# Reading a two-helix minibinder, one substitution at a time

The target is a restriction endonuclease domain-containing protein from Haliscomenobacteraceae.

Target sequence: MTLSSGAKTQDIPSYLIYEMDDGRPIYYKGYKEVLAGTKDFEAIMADSTLQAWLKSELCALLKILLPAGYIITVGEQGLQLGKLKWRAADVAIFKKENFVLSNHYSSKAPDIAIEIDTKADLDSPGASIDYFDRKNRQLFEFGVKKVIWIFTEVHMIKVLVPGEDMQHFEWEEDITVMEGVQFNLQKIVDQLL

Starting binder, the first baseline: SLDLAALPIPPGPFGISLARVLAQAEVVASSDDDDEDDEEIRERLVEWAKEIMEFWEEERAAR

Modelled complex:
């Protein structure tokens, strides 16, 4: 049975929008369950305990390790790429000159974006099979210099730099954020025990 | 007609969603260019704000 035409974007309420891909809404993972009444909207917006804890530990570690002149935010940090074009980052590291403290999404790019899984529904009408590729390209076009993806289910890390091949790492490996600044996700997890 | 500046801000996730819509409206309004699509974008954002407020009221009534 094909269900392709019955779930078009104009039928999905706007409060379920997570990101905007150049005028095309991308919806929260779990939005179908919210519409069906089996999950609360508040529940699908919240981080899991694992995501929240990893963000907290990474922020604390990197705040100690980052050299002067860098600002770290943890979020989600909204990034305003253009009119009806925005993306979210779990952790963002800005050069201080590119950081503006305001009540708006940032219209200036961080140097580093770190993503822990995604809250995007990859089956939603706005999220194509190439969601990660499109998001990475858009972040690079915005001015981001490195994107680090942490995948918690498979314990994998992907590191992307414009013009370079994607690198894959296990959680047990050191990840270079910038020169002289590294983290090791497995060591962070082991400290909990 | 809906005055976006006068909207009460819902608590929790509906408030977050509305704040995103209002922030996008401000981006379009503060643009110096005369983009012909700006009015269409503003109309979409107003409709999204109305929709968010309606869903919030419906959720409140159902609880």
């Amino acid at each position: 049975m094909t269900l392709s035409s019955g779930a078009k974007t104009q039928d999905i309420p706007s409060y379920l929008i997570y990101e905007m891909d150049d005028g095309r809404p991308i919806y929260y993972k779990g939005y179908k369950e919210v519409l069906a009444g089996t999950k609360d909207f508040e529940a699908i917006m919240a981080d899991s305990t694992l995501q929240a804890w990893l963000k907290s530990e990474l922020c604390a570690l990197l705040k100690i390790l980052l050299p002067a002149g860098y600002i770290i935010t943890v979020g989600e940090q909204g990034l305003q790429l253009g009119k009806l074009k925005w993306r979210a980052a779990d952790v963002a590291i800005f050069k201080k000159e590119n950081f503006v403290l305001s009540n708006h999404y940032s219209s200036k790019a961080p140097d580093i974006a770190i993503e822990i899984d995604t809250k995007a529904d990859l089956d939603s009408p706005g999220a194509s099979i190439d969601y990660f590729d499109r998001k990475n390209r858009q972040l690079f076009e915005f001015g981001v210099k490195k994107v680090i993806w942490i995948f918690t289910e498979v314990h994998m890390i992907k590191v992307l730099v414009p013009g370079e091949d994607m690198q894959h790492f296990e959680w047990e490996e050191d990840i270079t954020v910038m020169e002289g600044v590294q983290f090791n996700l497995q060591k962070i997890v082991d400290q909990l025990l | 007609s809906l005055d976006l500046a006068a909207l009460p801000i819902p608590p929790g996730p509906f408030g977050i969603s509305l704040a995103r819509v209002l922030a996008q409206a401000e981006v379009v309004a503060s643009s110096d260019d005369d983009d012909e699509d700006d009015e269409e974008i503003r109309e979409r954002l107003v409709e999204w704000a109305k929709e968010i407020m309606e869903f919030w009221e419906e959720e409140r009534a159902a609880r």

Every structure and every binding outcome below is computed by a model, not measured in a laboratory.

## The two helices over S14 to Y28 and the neighboring strands

We begin on the binder's helix 1. Should the R20A variant be considered a downgrade from the baseline?

Result: Yes, a predicted downgrade; the baseline stays as it is. In the baseline, the binder's R20 hydrogen-bonds to the target's Y28 and Y105 and to the backbone of I17, and forms a salt bridge with E76. Alanine has no charge and no polar group to replace any of this, which probably explains the loss. The model does not place A20 with confidence, so its own contacts remain unknown.

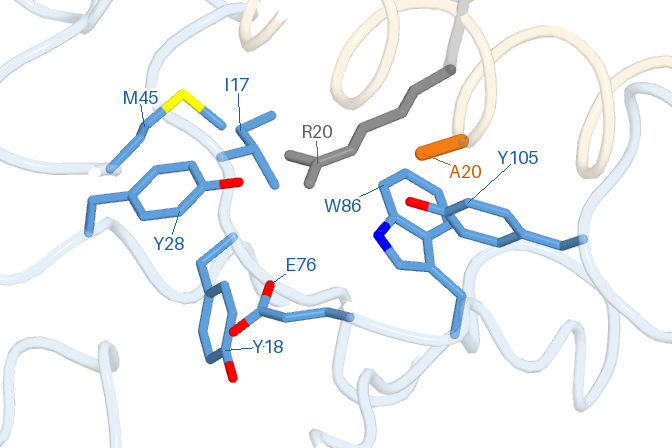
R20A in close-up, with the old side chain gray, the new one orange, and target residues including I17, Y28, E76 and Y105 in blue. The close-ups each come from a single predicted structure, whose polar contacts are dashed; the text goes by what most predictions agree on, which may be fewer bonds.

The next step changes both helices at once: P13V near the start of helix 1 and W48F in helix 2. Is P13V/W48F bad news for binding?

Result: Yes, binding is predicted to suffer, and the pair is dropped. The binder's P13 sits against the target's F41, E42 and M45. Its W48 covers S14, I17, M20 and L84, and also hydrogen-bonds to S14 through its own backbone. Phenylalanine is smaller than tryptophan, so some coverage may be lost, but neither new residue is placed reliably. The step cannot say which substitution does the harm.

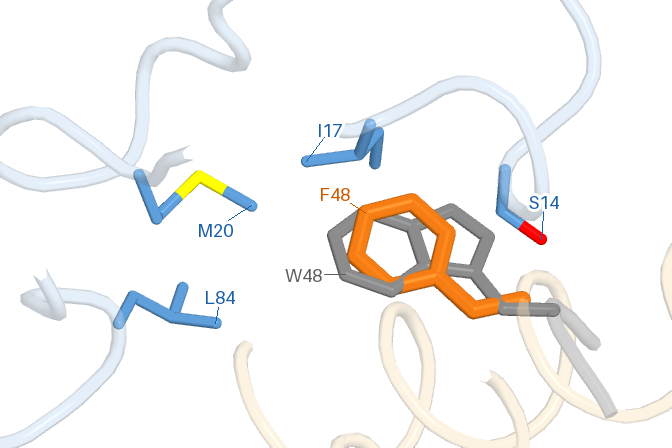
W48F in close-up, with target residues S14, I17, M20 and L84.

Now a small change in helix 1, one amide for another. Does the Q24N variant retain, exceed, or fall short of the binding of the baseline?

Result: It falls short, by the model's prediction, and Q24 stays. The binder's Q24 hydrogen-bonds to the target's Q80 and lies against W86. Asparagine keeps the amide but is one carbon shorter, so a loss of reach is a fair guess. It is only a guess, because the model gives no trustworthy position for N24 here.

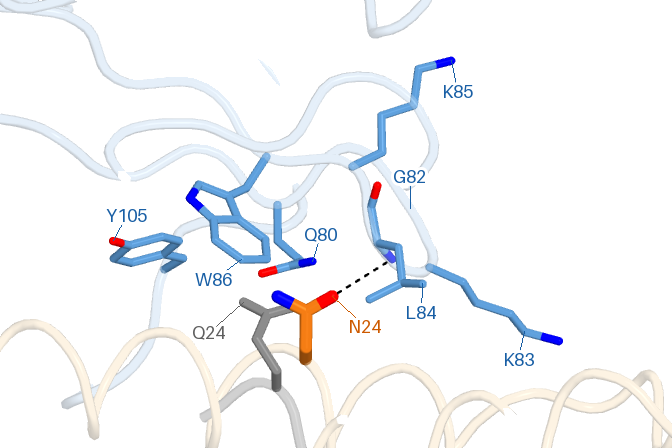
Q24N in close-up, with target residues including Q80, G82, L84 and W86.

Back to helix 2, with a flexible side chain in place of a large aromatic one. How would you label W48M: gain, loss, or neutral with respect to binding?

Result: Neutral, as predicted, so the baseline keeps W48. M48 touches only S14 of the target, giving up I17, M20, L84 and the backbone hydrogen bond. Meanwhile the binder's Q24 picks up a hydrogen bond to the backbone of G82 and a contact with L84. Those gains may offset the losses.

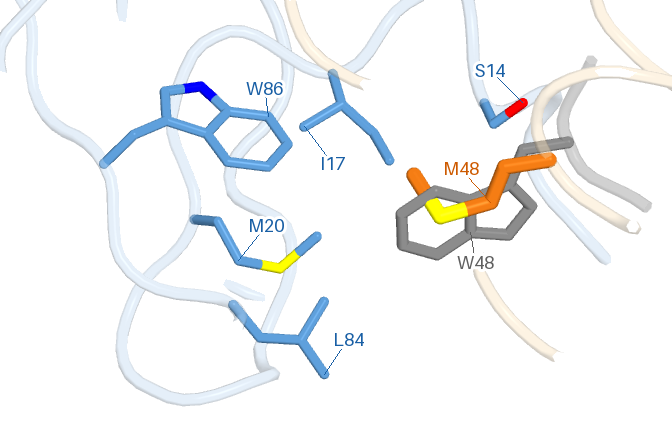
W48M in close-up, with target residues S14, I17, M20, L84 and W86.

The next step pairs R20P in helix 1 with F55L near the end of helix 2. Is the R20P/F55L variant a downgrade from the baseline?

Result: Yes, and a large one by prediction; neither substitution is kept. R20 brings the polar and charged contacts we met in the first step, while the binder's F55 rests on the target's P13 and Y15. Proline cannot supply arginine's charge and tends to disrupt helices, a likely problem in the middle of one. Leucine is greasy but lacks the aromatic ring. Neither new side chain is confidently positioned, and their effects cannot be separated.

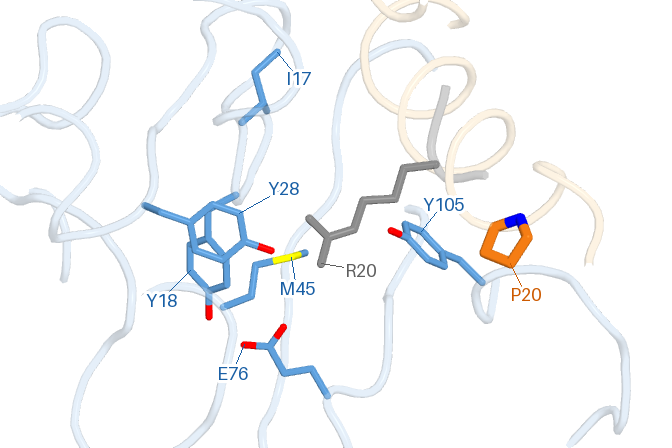
R20P laid onto the earlier design's pose, with target residues including I17, Y28, E76 and Y105.

## The strand edge from Q80 to W86

Two substitutions we have already seen singly now go in together. Is Q24N/W48M bad news for binding?

Result: No, good news: binding is predicted to rise by a large margin, and both substitutions enter the baseline. N24 now hydrogen-bonds to the target's Q80 and to the backbone of G82 and L84, while still touching W86. M48 meets S14 and M20. Nearby, the backbone of the binder's R20 bonds to Q80, A23 touches Q80, and V27 reaches G82. Alone, one substitution looked worse and the other neutral, so the benefit belongs to the pair. The contacts show what is gained, but not why the two need each other.

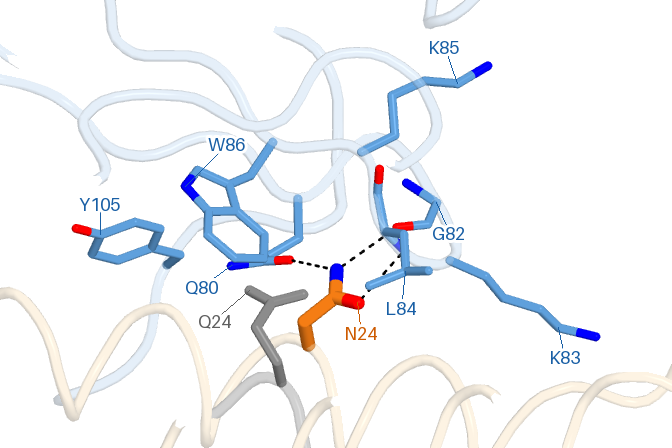
Q24N in close-up, with target residues including Q80, G82, L84 and W86.

With N24 in the baseline, we can test a smaller polar residue. Does N24S retain, exceed, or fall short of the binding of the baseline?

Result: It falls far short, by prediction, and N24 stays. S24 keeps its contact with the target's W86 and hydrogen-bonds to the backbone of K83, but the bonds to Q80, G82 and L84 disappear. So does the one from R20's backbone to Q80. Serine's shorter side chain, with a hydroxyl instead of an amide, probably cannot serve as many partners.

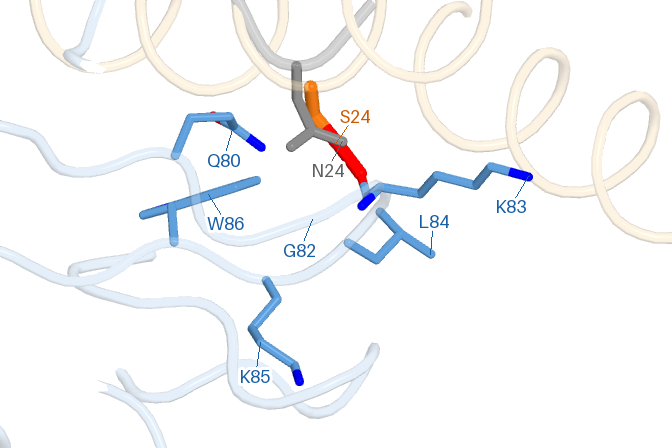
N24S in close-up, with target residues including Q80, G82, K83, L84 and W86.

## Around S14 and Y15

Helix 2 carries an acid near the target's S14. Label E51D as gain, loss, or neutral with respect to binding.

Result: Neutral, in the model's estimate, so E51 stays. D51 keeps both hydrogen bonds, one to the side chain of S14 and one to its backbone. It trades contact with P13 for contact with S14, and no longer sits close to the target's like-charged D11. Elsewhere, the binder's D35 forms a salt bridge with K83. Both residues carry the same acidic group, which likely explains the small effect.

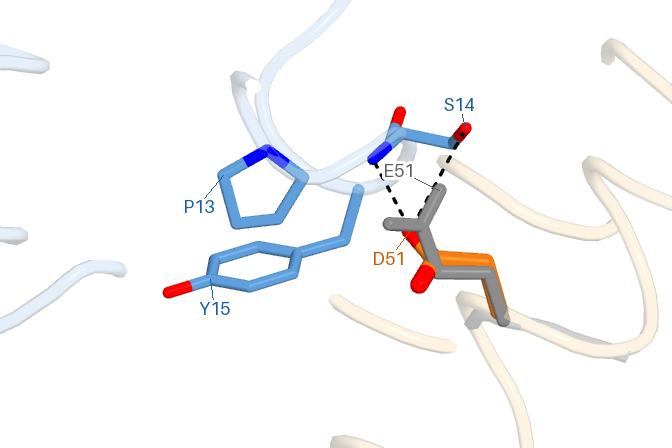
E51D in close-up, with target residues P13, S14 and Y15.

The next step puts larger or different polar groups on both helices: S17Y in helix 1 and R44H in helix 2. Is the S17Y/R44H variant a downgrade from the baseline?

Result: Yes, a large predicted downgrade, and both are left out. The binder's S17 touches the target's Y15 and hydrogen-bonds to its backbone. R44 hydrogen-bonds to the backbone of G23 and rests on L84. Tyrosine is much bulkier than serine and may not fit in the same space. The new side chains have no dependable placement, and the blame cannot be divided between them.

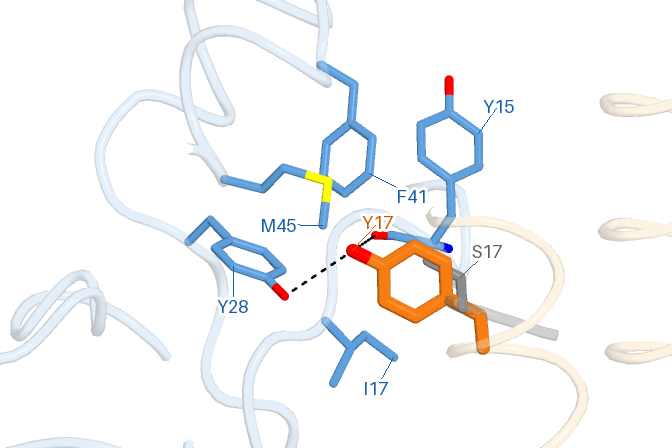
S17Y in close-up, with target residues including Y15, I17, F41 and M45.

Now F55 is changed on its own, from an aromatic ring to a charged chain. Is F55R bad news for binding?

Result: Yes, binding is predicted to suffer, and F55 remains. R55 does find the target's Y15, with both a hydrogen bond and direct contact, but it loses P13. D35's salt bridge with K83 appears here too, without rescuing the design. A charged side chain is probably a poorer match than a ring for this largely nonpolar contact.

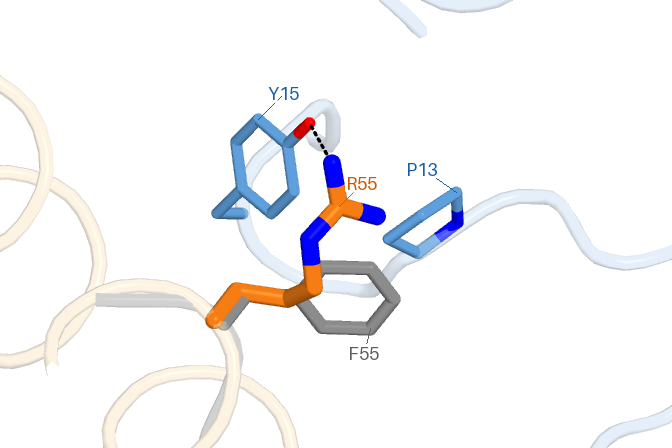
F55R in close-up, with target residues P13 and Y15.

## The loop by K83, and the end of helix 2

In the loop between the helices, a small polar residue gives way to a greasy one. Does S31I retain, exceed, or fall short of the binding of the baseline?

Result: It retains it, by prediction, and S31 stays in the baseline. S31 hydrogen-bonds to the target's K83, whereas I31 lies against the same lysine without that bond. D35 again forms a salt bridge with K83. The new contacts may make up for the lost one.

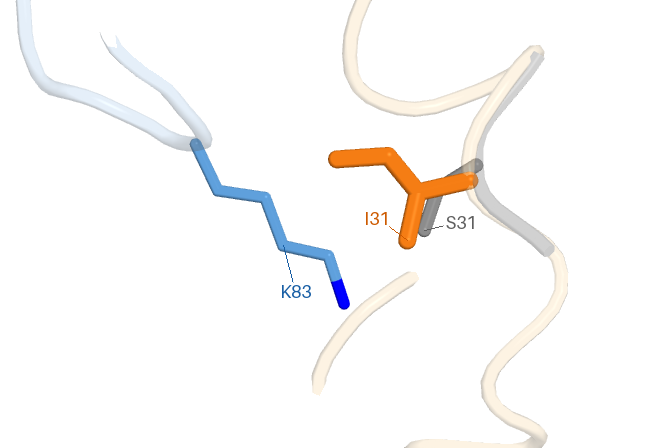
S31I in close-up, with target residue K83.

We return to position 55, this time keeping the ring and adding a hydroxyl. Label F55Y as gain, loss, or neutral with respect to binding.

Result: Neutral, according to the model, so F55 is retained. Y55 touches the same two target residues, P13 and Y15. The shared aromatic ring plausibly accounts for the match, and the hydroxyl adds no listed contact.

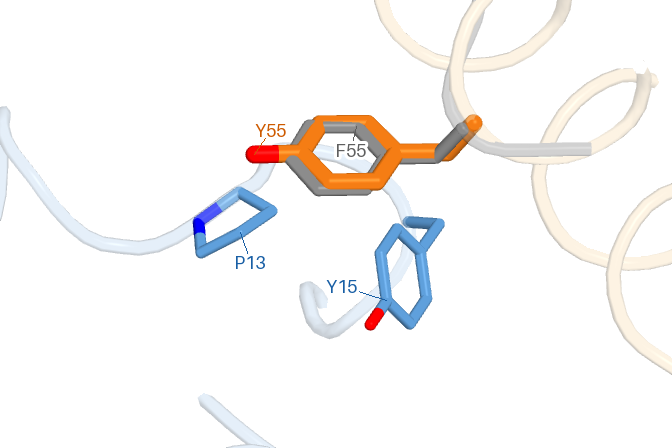
F55Y in close-up, with target residues P13 and Y15.

## Facing L84, H104 and Y105

On helix 1, beside N24, sits a small alanine. Should the A23D variant be considered a downgrade from the baseline?

Result: No, a predicted upgrade, and D23 joins the baseline. A23 only touches the target's Q80. D23 keeps that contact and adds H104, with a hydrogen bond to its side chain and another to the backbone of Y105. The likely reason is simple: aspartate offers an acidic, polar group where alanine has none.

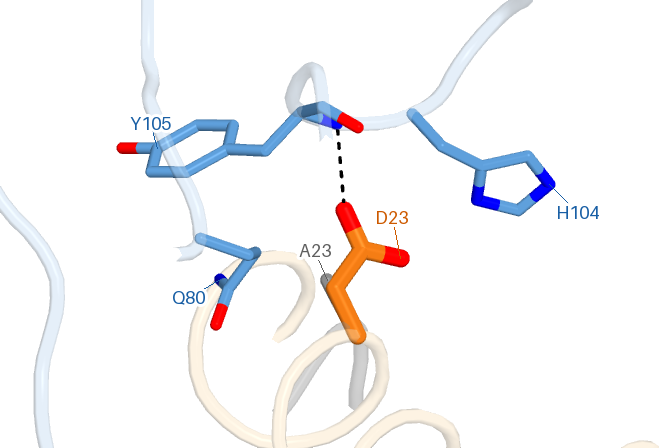
A23D in close-up, with target residues Q80, H104 and Y105.

On helix 2, a greasy side chain loses one carbon. Is L45V bad news for binding?

Result: Yes, binding is predicted to weaken, and L45 stays. The binder's L45 rests on the target's L84, and the shorter valine scarcely reaches it. N24 gains contact with L84 but loses its bond to the backbone of G82. The bond from R20's backbone to Q80 goes, as does D23's contact with Q80. Reduced greasy contact is a reasonable explanation, though the changes elsewhere may contribute.

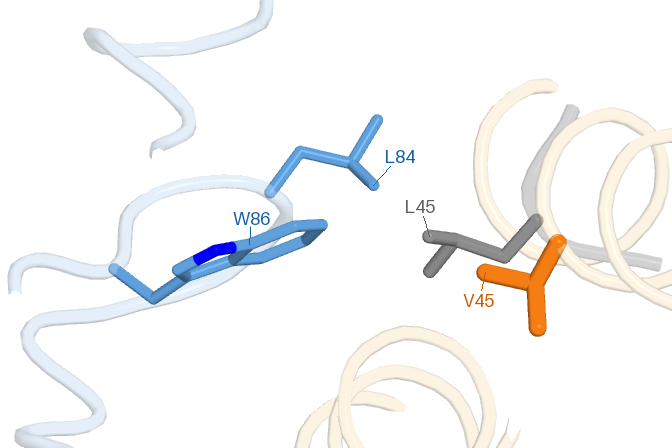
L45V in close-up, with target residues L84 and W86.

One more step on helix 1 removes a positive charge at one position and adds one at another. Does R20L/V27R retain, exceed, or fall short of the binding of the baseline?

Result: It falls far short, by prediction, and the baseline is unchanged. L20 still touches the target's W86 and Y105, and its backbone still bonds to Q80. What vanishes is the set of side-chain hydrogen bonds to Y28, Y105 and the backbone of I17. R27 gains bonds to the backbone of Q80 and L81 but loses its contact with Q80. The missing polar bonds at position 20 may matter most, but the two substitutions were not tested apart.

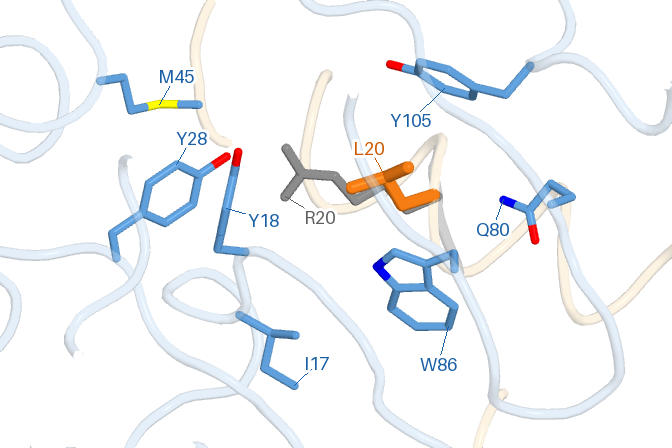
R20L in close-up, with target residues including I17, Y28, Q80, W86 and Y105.

The steps end with the A23D variant as the overall best. It differs from the start by A23D, Q24N and W48M, and is predicted to bind far better.

Final binder: SLDLAALPIPPGPFGISLARVLDNAEVVASSDDDDEDDEEIRERLVEMAKEIMEFWEEERAAR

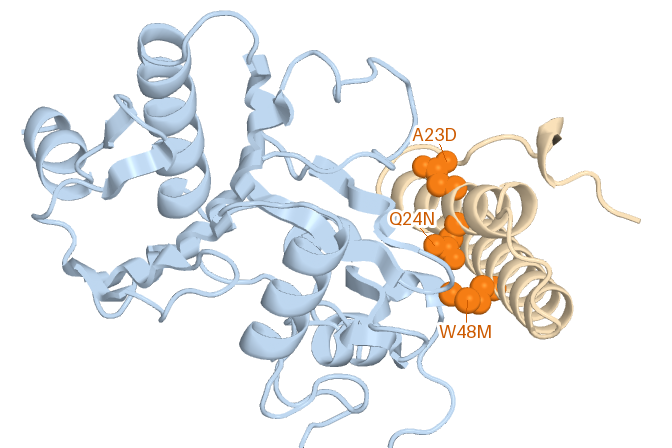
The whole final complex, with the target pale blue, the binder pale orange, and the side chains that differ from the start shown as orange spheres.

## What this target wants from a binder

The predictions favor a polar helix 1 facing the target's strands and the Y105 loop. Position 20 wants arginine: alanine alone is worse, and the proline and leucine variants also fail, though each came with a partner. Position 23 rewards an acid that can reach H104 and the backbone of Y105. Position 24 wants an amide, but which one depends on position 48: asparagine pays off with M48, not with W48, and serine is a poor substitute.

Helix 2 calls for a different mix. Position 55 favors an aromatic ring over P13 and Y15, and arginine is best avoided there. Position 45 favors leucine's fuller reach to L84, while position 51 accepts either acid near S14. Around K83, the final design places D33 and D38 in salt bridges, and position 31 tolerates either a polar or a greasy residue.

Some cautions remain open. S17 and R44 make useful-looking contacts, but they were changed only together, so their separate worth is unknown. The same doubt covers P13, changed only alongside W48. The safest reading is to keep these residues, and to test paired substitutions singly before trusting either one.